The target is a bacterial peptidase S24/S26A/S26B/S26C domain-containing protein.

Target sequence: MRSFSVHGALAHPLPISGVVTAGWPSPAEEELGDVLSFEEWLLPNREAMCLITVTTDAMVGAGIHQGDHVIVQRGRRAQPDDIVVAEVDGTTLIRQLVHRGGVPTLVAAHDSYTSTACDLHTRMLGVVTAVIRKYR

Starting minibinder sequence: SRERLRRSMNRIIEYVLEMMNNIPMTEKWAVMFFDHLVRQNVPDISKEDFRRYQSILIRRARAVLAAQ

Here is the predicted structure of the unmutated complex.
């Protein structure tokens, strides 16, 4: 008699095994969701997505630190307050997109950075959809 | 020159239309952005020329919004 995994070798999604609350995790509070592969979860449009290493501290106020990786979706319209990747005069920046008086403006989450109003030298590259930080 | 003005204004119009595809904009917002870019890049434009190109921007922005 044979048995087969429905998902085969580790194409298997990882389970979402619980919720961490304040303090130590409670065994009685388990979030019983579907299992997810990392691809299904983080890369639903893989061909439009890329991974970018964060090399500045411009977004530390939004929880994005140097050495983090961000998943960026191209071809997606940026909503107000989205975190975006843009190119300004050949330099790639990560910023929050806001509206100031009808002008799309790129704002850092760090006091030492000035805002940059979008102009003819600004190209929108994509929207940040996730932040990945490895500790190990 | 008149040709340089035309190229500058067309570049601004095309840029605003491209940004409308990247960021949701109303017609009013697109016009405000156009006005801002003109002030920054072509500050000496005559009122007559500004209104002419602004009218072109409005017509094209409406077409973009209608297609979305």
């Amino acid at each position: 008699m044979r048995s087969f995994s429905v998902h085969g070798a580790l194409a298997h999604p990882l389970p979402i095994s619980g919720v961490v609350t304040a303090g130590w995790p409670s065994p009685a509070e388990e979030e019983l969701g579907d299992v997810l592969s990392f691809e299904e979860w983080l890369l639903p449009n893989r061909e439009a997505m890329c991974l970018i290493t964060v090399t500045t501290d411009a977004m530390v106020g939004a929880g994005i630190h140097q050495g983090d990786h961000v998943i960026v979706q191209r071809g997606r319209r940026a909503q107000p307050d989205d975190i975006v990747v843009a190119e300004v005069d050949g330099t790639t920046l990560i910023r929050q997109l806001v509206h100031r008086g009808g002008v799309p403006t790129l704002v850092a989450a760090h006091d030492s950075y000035t805002s940059t109003a979008c102009d003819l030298h600004t190209r929108m590259l994509g929207v940040v959809t996730a932040v990945i930080r490895k500790y190990r | 020159s008149r040709e340089r003005l035309r190229r500058s204004m067309n570049r601004i119009i095309e840029y605003v239309l491209e940004m409308m595809n990247n960021i949701p904009m109303t017609e009013k917002w697109a016009v405000m952005f156009f006005d801002h870019l003109v002030r920054q890049n072509v500050p000496d434009i005559s009122k007559e020329d500004f209104r002419r190109y602004q009218s072109i921007l409005i017509r094209r922005a409406r077409a973009v919004l209608a297609a979305q």

All structures and binding effects described here are computed predictions, not measurements.

## Round 1: F33L

For the F33L variant, predicted affinity declines sharply. F33, in the binder's second helix, rests against the target's V103, P104 and C118, whereas leucine reaches only P104. New contacts from the binder's M19 and P24 do not compensate, suggesting that this nonpolar patch needs the breadth of the ring. The starting design remains the parent, the best design so far and the basis for the next substitution.

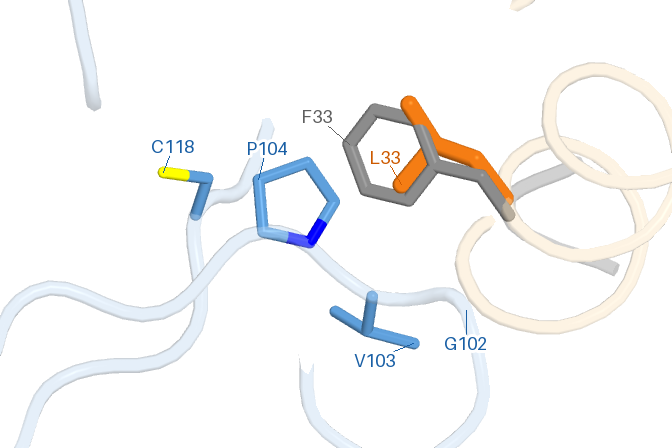
F33L beside target G102, V103, P104 and C118, with the old side chain gray, the new one orange and target residues blue. These views use one predicted model apiece and draw its polar contacts as dashes; the discussion ignores those that don't recur across predictions.

## Round 2: L37F

With L37F, the binder is predicted to grip the target far less well. L37 lies one helical turn beyond F33, against the target's loop residue D119. A rigid ring may be too bulky here, but the variant cannot be placed reliably on the target, so that remains conjecture. Leucine stays.

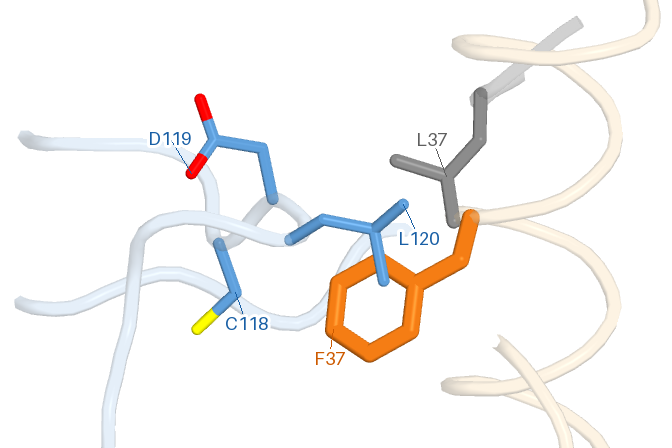
L37F with target C118, D119 and L120.

## Round 3: W29E

Consider W29E. Relative to the parent, computed affinity is raised. W29, early in the second helix, leans on the target's H99 and G102, while glutamate only grazes G102. The contacts do not explain the gain, though a polar side chain may suit this edge of the interface better than a large indole. This variant becomes the parent.

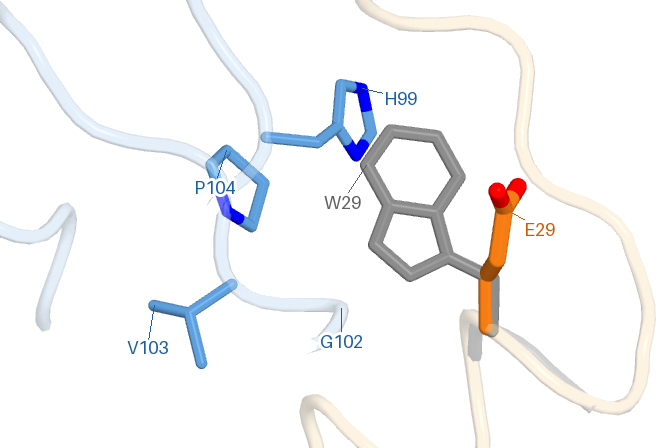
W29E with target H99, G102, V103 and P104.

## Round 4: M20D

The M20D variant's predicted affinity sinks far below the parent's. Position 20, late in the first helix, hydrogen-bonds to the target's R77 through its backbone with either residue. Elsewhere, the binder's R11 loses target L120 and its M19 loses target C118. Aspartate is a poor helix former and may unsettle this helix, despite the attractive charge of the nearby arginine. Methionine is retained.

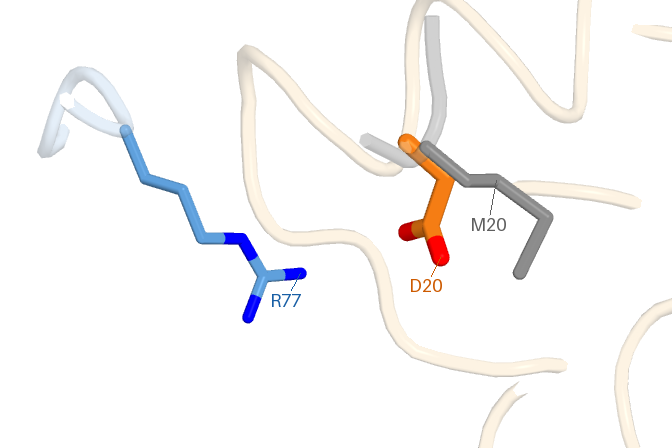
M20D with target R77.

## Round 5: M25L/F33Q

The modelled outcome of M25L/F33Q is a large loss of binding. In the parent, the binder's loop residue M25 only brushes target R77 and P104, while F33 covers the V103, P104 and C118 patch. The variant has no dependable bound structure. A polar amide on that patch is a plausible cause, but the two substitutions cannot be separated, and neither is kept.

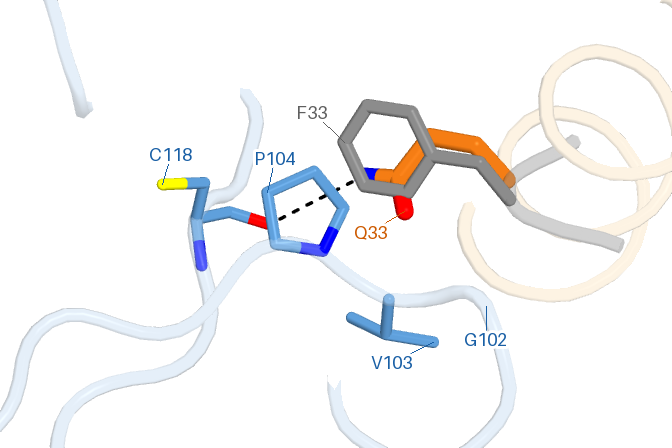
F33Q with target G102, V103, P104 and C118.

## Round 6: F33I

According to the model, F33I greatly diminishes binding. The variant's placement is too uncertain to show what becomes of the contacts with target V103, P104 and C118. Isoleucine is hydrophobic, but it is shorter than phenylalanine and branches close to the backbone, so it probably cannot cover the same surface. The parent is unchanged.

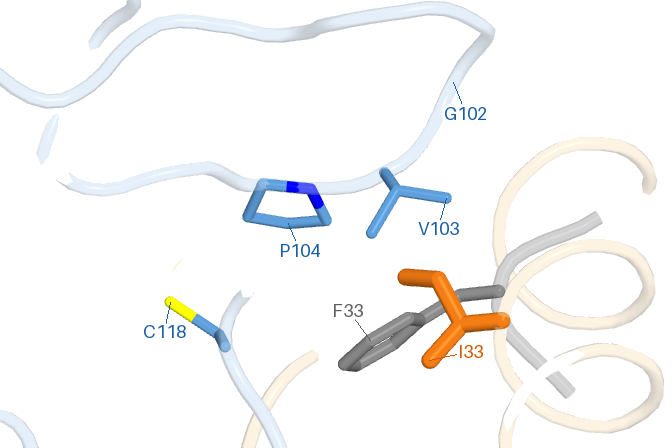
F33I with target G102, V103, P104 and C118.

## Round 7: I23D/N41Y

For the I23D/N41Y variant, predicted affinity holds steady. I23, in the loop between the binder's helices, nestles against target L97 and P104; aspartate keeps L97, gives up P104 and hydrogen-bonds to H99. In the second helix, N41 merely skims target L120, whereas tyrosine lies against D119 and L120 and hydrogen-bonds to both, using the backbone of L120.

The binder's E29 also gains a bond to H99, but its I12 loses L120 and its M20 loses the bond to R77. Gains and losses may cancel, and the pair is not adopted.

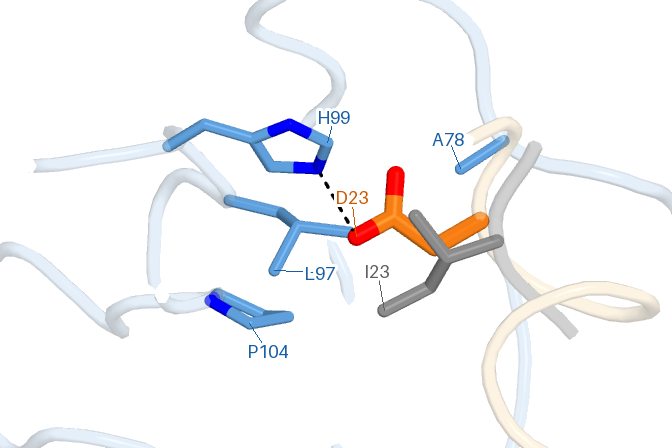
I23D with target A78, L97, H99 and P104.

## Round 8: F33M

With F33M, the binder's modelled grip is weaker. Methionine retains target P104 and C118 but loses V103, even as the binder's N21 and I23 gain backbone hydrogen bonds to target R77. The penalty is smaller than with leucine or isoleucine, perhaps because a long, flexible chain imitates more of the ring's reach. F33 remains.

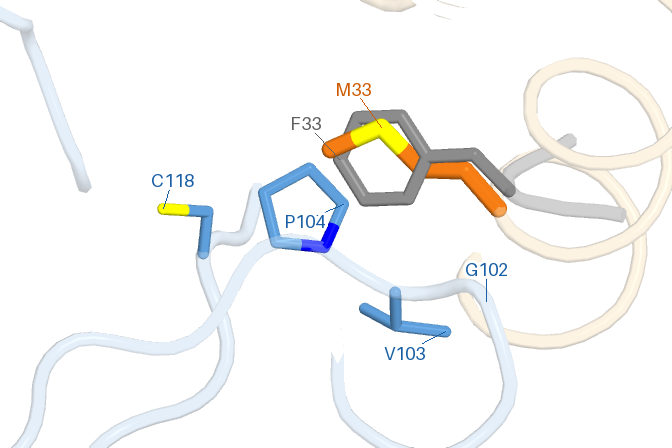
F33M with target G102, V103, P104 and C118.

## Round 9: Y15F/M19Q

Consider Y15F/M19Q, both in the first helix. Predicted affinity is lowered substantially. Y15 hydrogen-bonds to the target backbone at D119 and T122; phenylalanine, lacking the hydroxyl, loses those bonds and keeps only its packing against D119 and L120. M19 lies against target C118 and M124, while the more polar glutamine hardly reaches M124. Either loss could account for the drop, and both original residues stay.

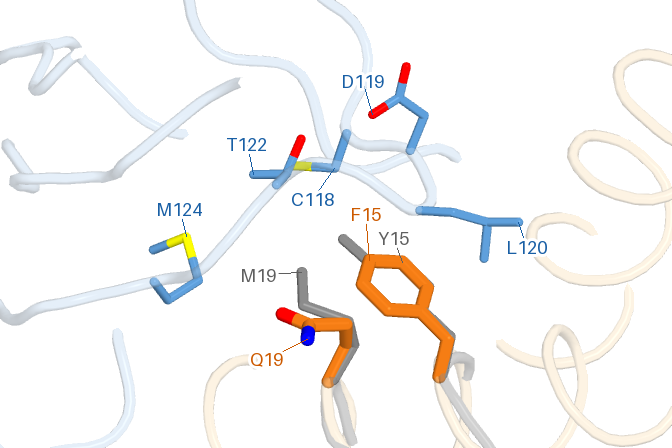
Y15F/M19Q with target C118, D119, L120, T122 and M124.

## Round 10: F33L/L37A

The F33L/L37A variant's computed affinity falls well below the parent's. Leucine at 33 again touches only target P104, and alanine at 37 gives up D119 without finding another stable partner. The binder's Y15 also loses its bond to target T122. F33L was already very costly alone, so this round says little about alanine except that it provides no rescue. The pair is discarded.

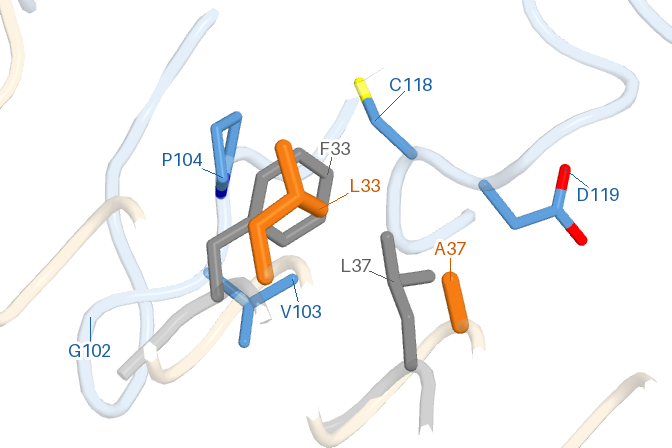
F33L/L37A with target G102, V103, P104, C118 and D119.

## Round 11: R11S

The predicted outcome of R11S is essentially no change in binding. R11, in the first helix, rests on the target's L120, and serine makes no lasting contact. That packing appears dispensable, perhaps because the binder's I12 and Y15 also cover L120. The parent keeps arginine.

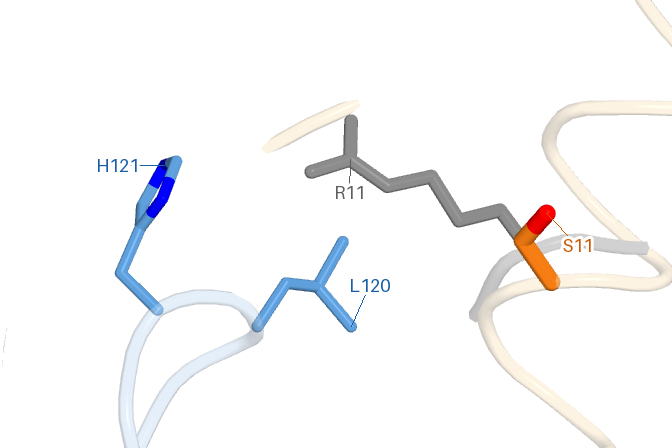
R11S with target L120 and H121.

## Round 12: F33S

The model indicates that F33S severely weakens binding. Serine makes only glancing contact with target G102, V103 and P104. The binder's M19 moves from target C118 and M124 to P104, and its N22 also loses M124. Removing the ring thus seems both to uncover the patch and to disturb neighboring contacts. The substitution is dropped.

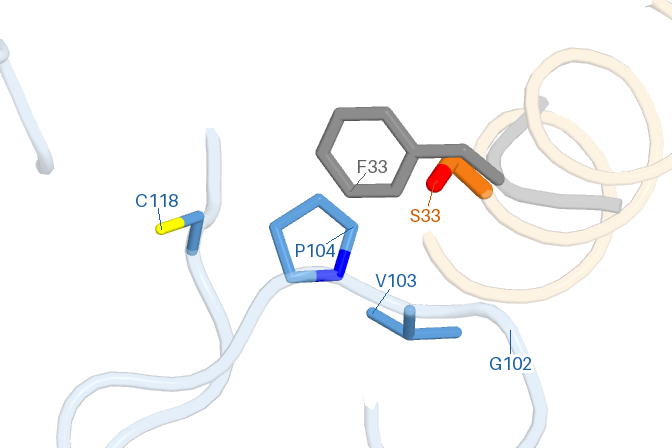
F33S with target G102, V103, P104 and C118.

## Round 13: N21D

For the N21D variant, computed affinity stays about level. N21, at the end of the first helix, has only a slight contact with target R77, and D21 bonds to it through the backbone. The new carboxylate forms no salt bridge with that arginine, which may be why the charge brings no benefit. It is not carried forward.

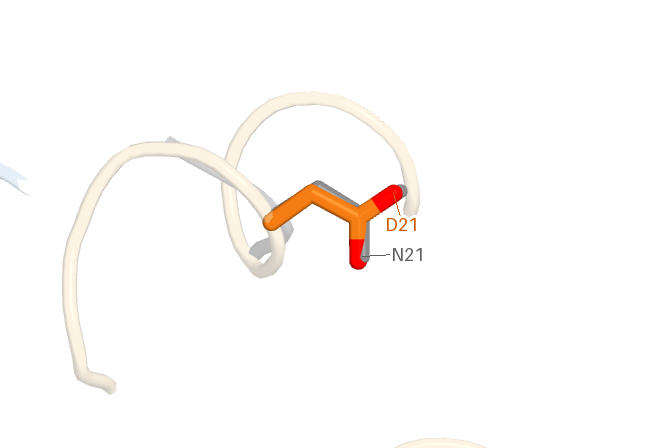
N21D, with no target residue close enough to be drawn.

## Round 14: I23V

With I23V, the binder is expected to hold the target about as well as before. Valine keeps target L97 and trades P104 for H99, while the binder's M25 settles against P104. The loop apparently accommodates a slightly smaller hydrophobic residue by sharing out its contacts. Isoleucine stays in the parent.

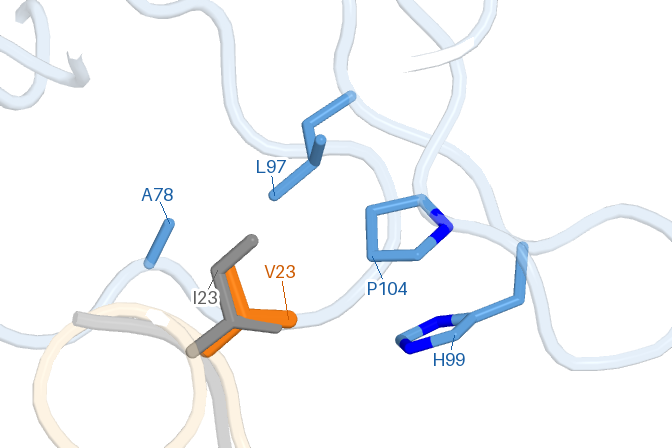
I23V with target A78, L97, H99 and P104.

## Round 15: N22P

Consider N22P. Relative to the parent, predicted affinity is raised. At the start of the binder's loop, proline preserves both of asparagine's interactions: a backbone-to-backbone hydrogen bond with target A78 and packing against M124. The binder's N21 gains a backbone bond to target R77, but a similar bond brought no gain with N21D. More likely, proline's ring holds the loop in a shape suited to binding. N22P joins W29E in the new parent.

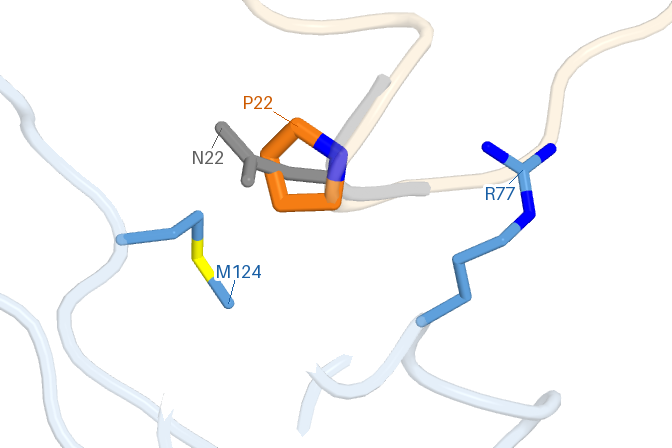
N22P with target R77 and M124.

## Round 16: P24V/K28E

The P24V/K28E variant's modelled affinity rises above the parent's. In the binder's loop, P24 touches only target R77, whereas valine lies along R77, A78 and Q79 and forms a backbone-to-backbone hydrogen bond with A78. Unlike proline, valine has an amide hydrogen to donate.

Position 28, in the second helix, makes no persistent contact as lysine or glutamate, but the adjacent E29 now meets target H99 and hydrogen-bonds to it. Valine offers the more direct explanation, although the charge reversal may contribute and neither is tested alone. Both enter the parent.

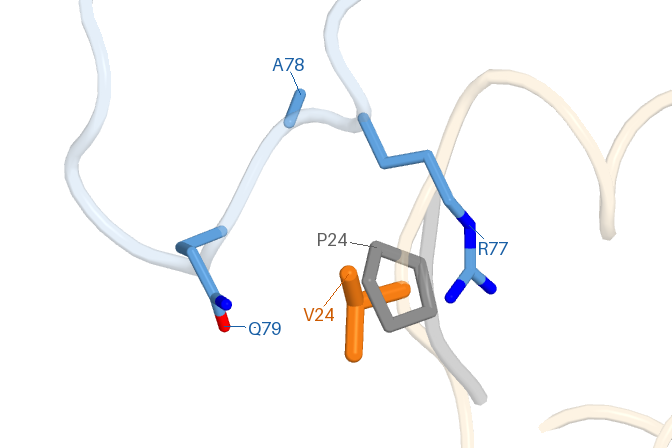
P24V with target R77, A78 and Q79.

## Round 17: R11E/I12M

The computed outcome of R11E/I12M is no appreciable change in binding. Both first-helix residues originally lean on target L120. Methionine maintains that contact, while glutamate only skims it. As with R11S, the side chain at position 11 seems to matter little. The parent stands.

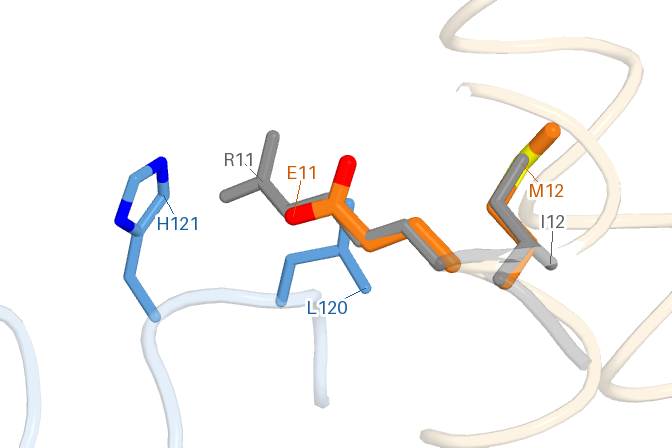
R11E/I12M with target L120 and H121.

## Round 18: I23S/M25R

In the model, I23S/M25R strongly diminishes binding. The binder's I23 now sits against target L97, P104 and M124, and serine exchanges all this for a hydrogen bond to H99. M25 lightly touches target R77, H99 and P104; arginine instead reaches Q79 and P80 and bonds to the A78 backbone, but brings its positive charge close to R77.

The binder's V24 also loses its backbone bond with A78. Lost hydrophobic packing, charge repulsion and a displaced loop could each contribute. Neither substitution is kept.

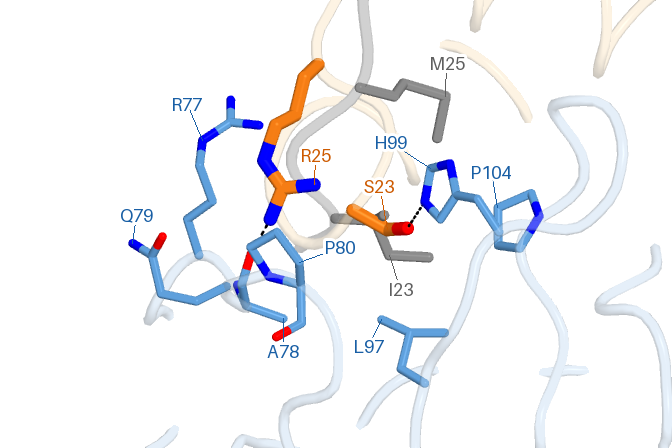
I23S/M25R with target R77, A78, Q79, P80, L97, H99 and P104.

## Round 19: F33V

For the F33V variant, predicted affinity declines steeply. Valine touches target V103 and P104 but falls short of C118. The binder's I12, M19 and I23 also lose target L120, M124 and L97, respectively. Once again, a smaller side chain seems unable to span the patch, and the parent is retained.

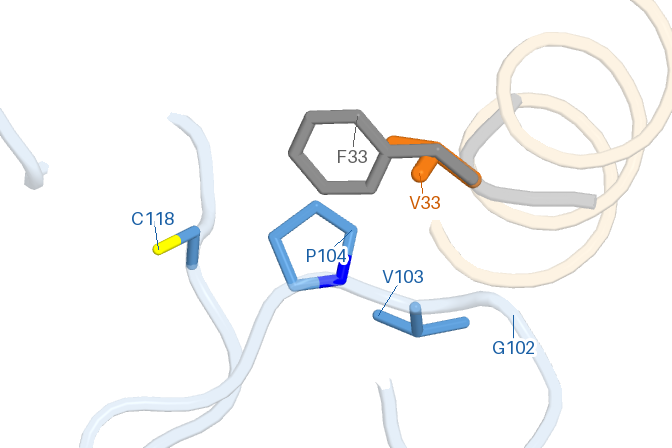
F33V with target G102, V103, P104 and C118.

## The final design

The best design is the parent from round 16, carrying N22P/P24V/K28E/W29E. Its predicted binding is far better than that of the starting design, and its interface is modelled with confidence.

Final sequence: SRERLRRSMNRIIEYVLEMMNPIVMTEEEAVMFFDHLVRQNVPDISKEDFRRYQSILIRRARAVLAAQ

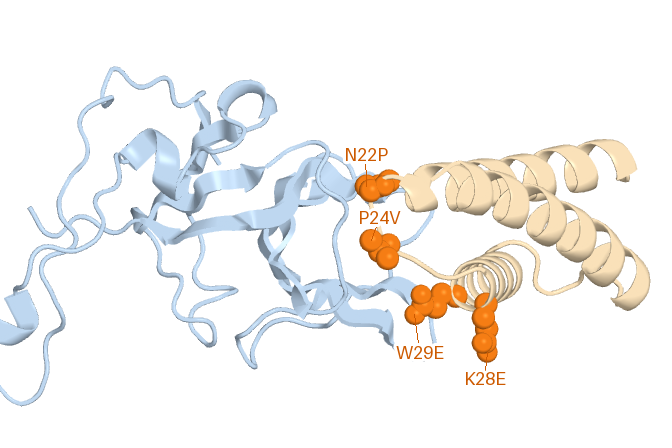
The final complex, with the target pale blue, the binder pale orange and side chains that differ from the start as orange spheres.

## What this target wants

Above all, the predictions favor phenylalanine at binder position 33, spanning target V103, P104 and C118. Every replacement tried fares worse, methionine least so. They also favor keeping Y15, whose hydroxyl reaches the target backbone at D119 and T122, together with the nonpolar M19 against C118 and M124, although these two are tested only as a pair.

In the binder's loop, the favored arrangement is proline at 22 and valine at 24, both bonding through the backbone to target A78, with isoleucine or valine at 23 against L97. Glutamate is preferred to tryptophan at 29, beside target H99. Position 11 tolerates varied side chains, and position 21 accepts aspartate without benefit.

The predictions argue against smaller or polar residues at 33, phenylalanine at 37, aspartate at 20, and serine at 23 combined with arginine at 25, close to the target's R77.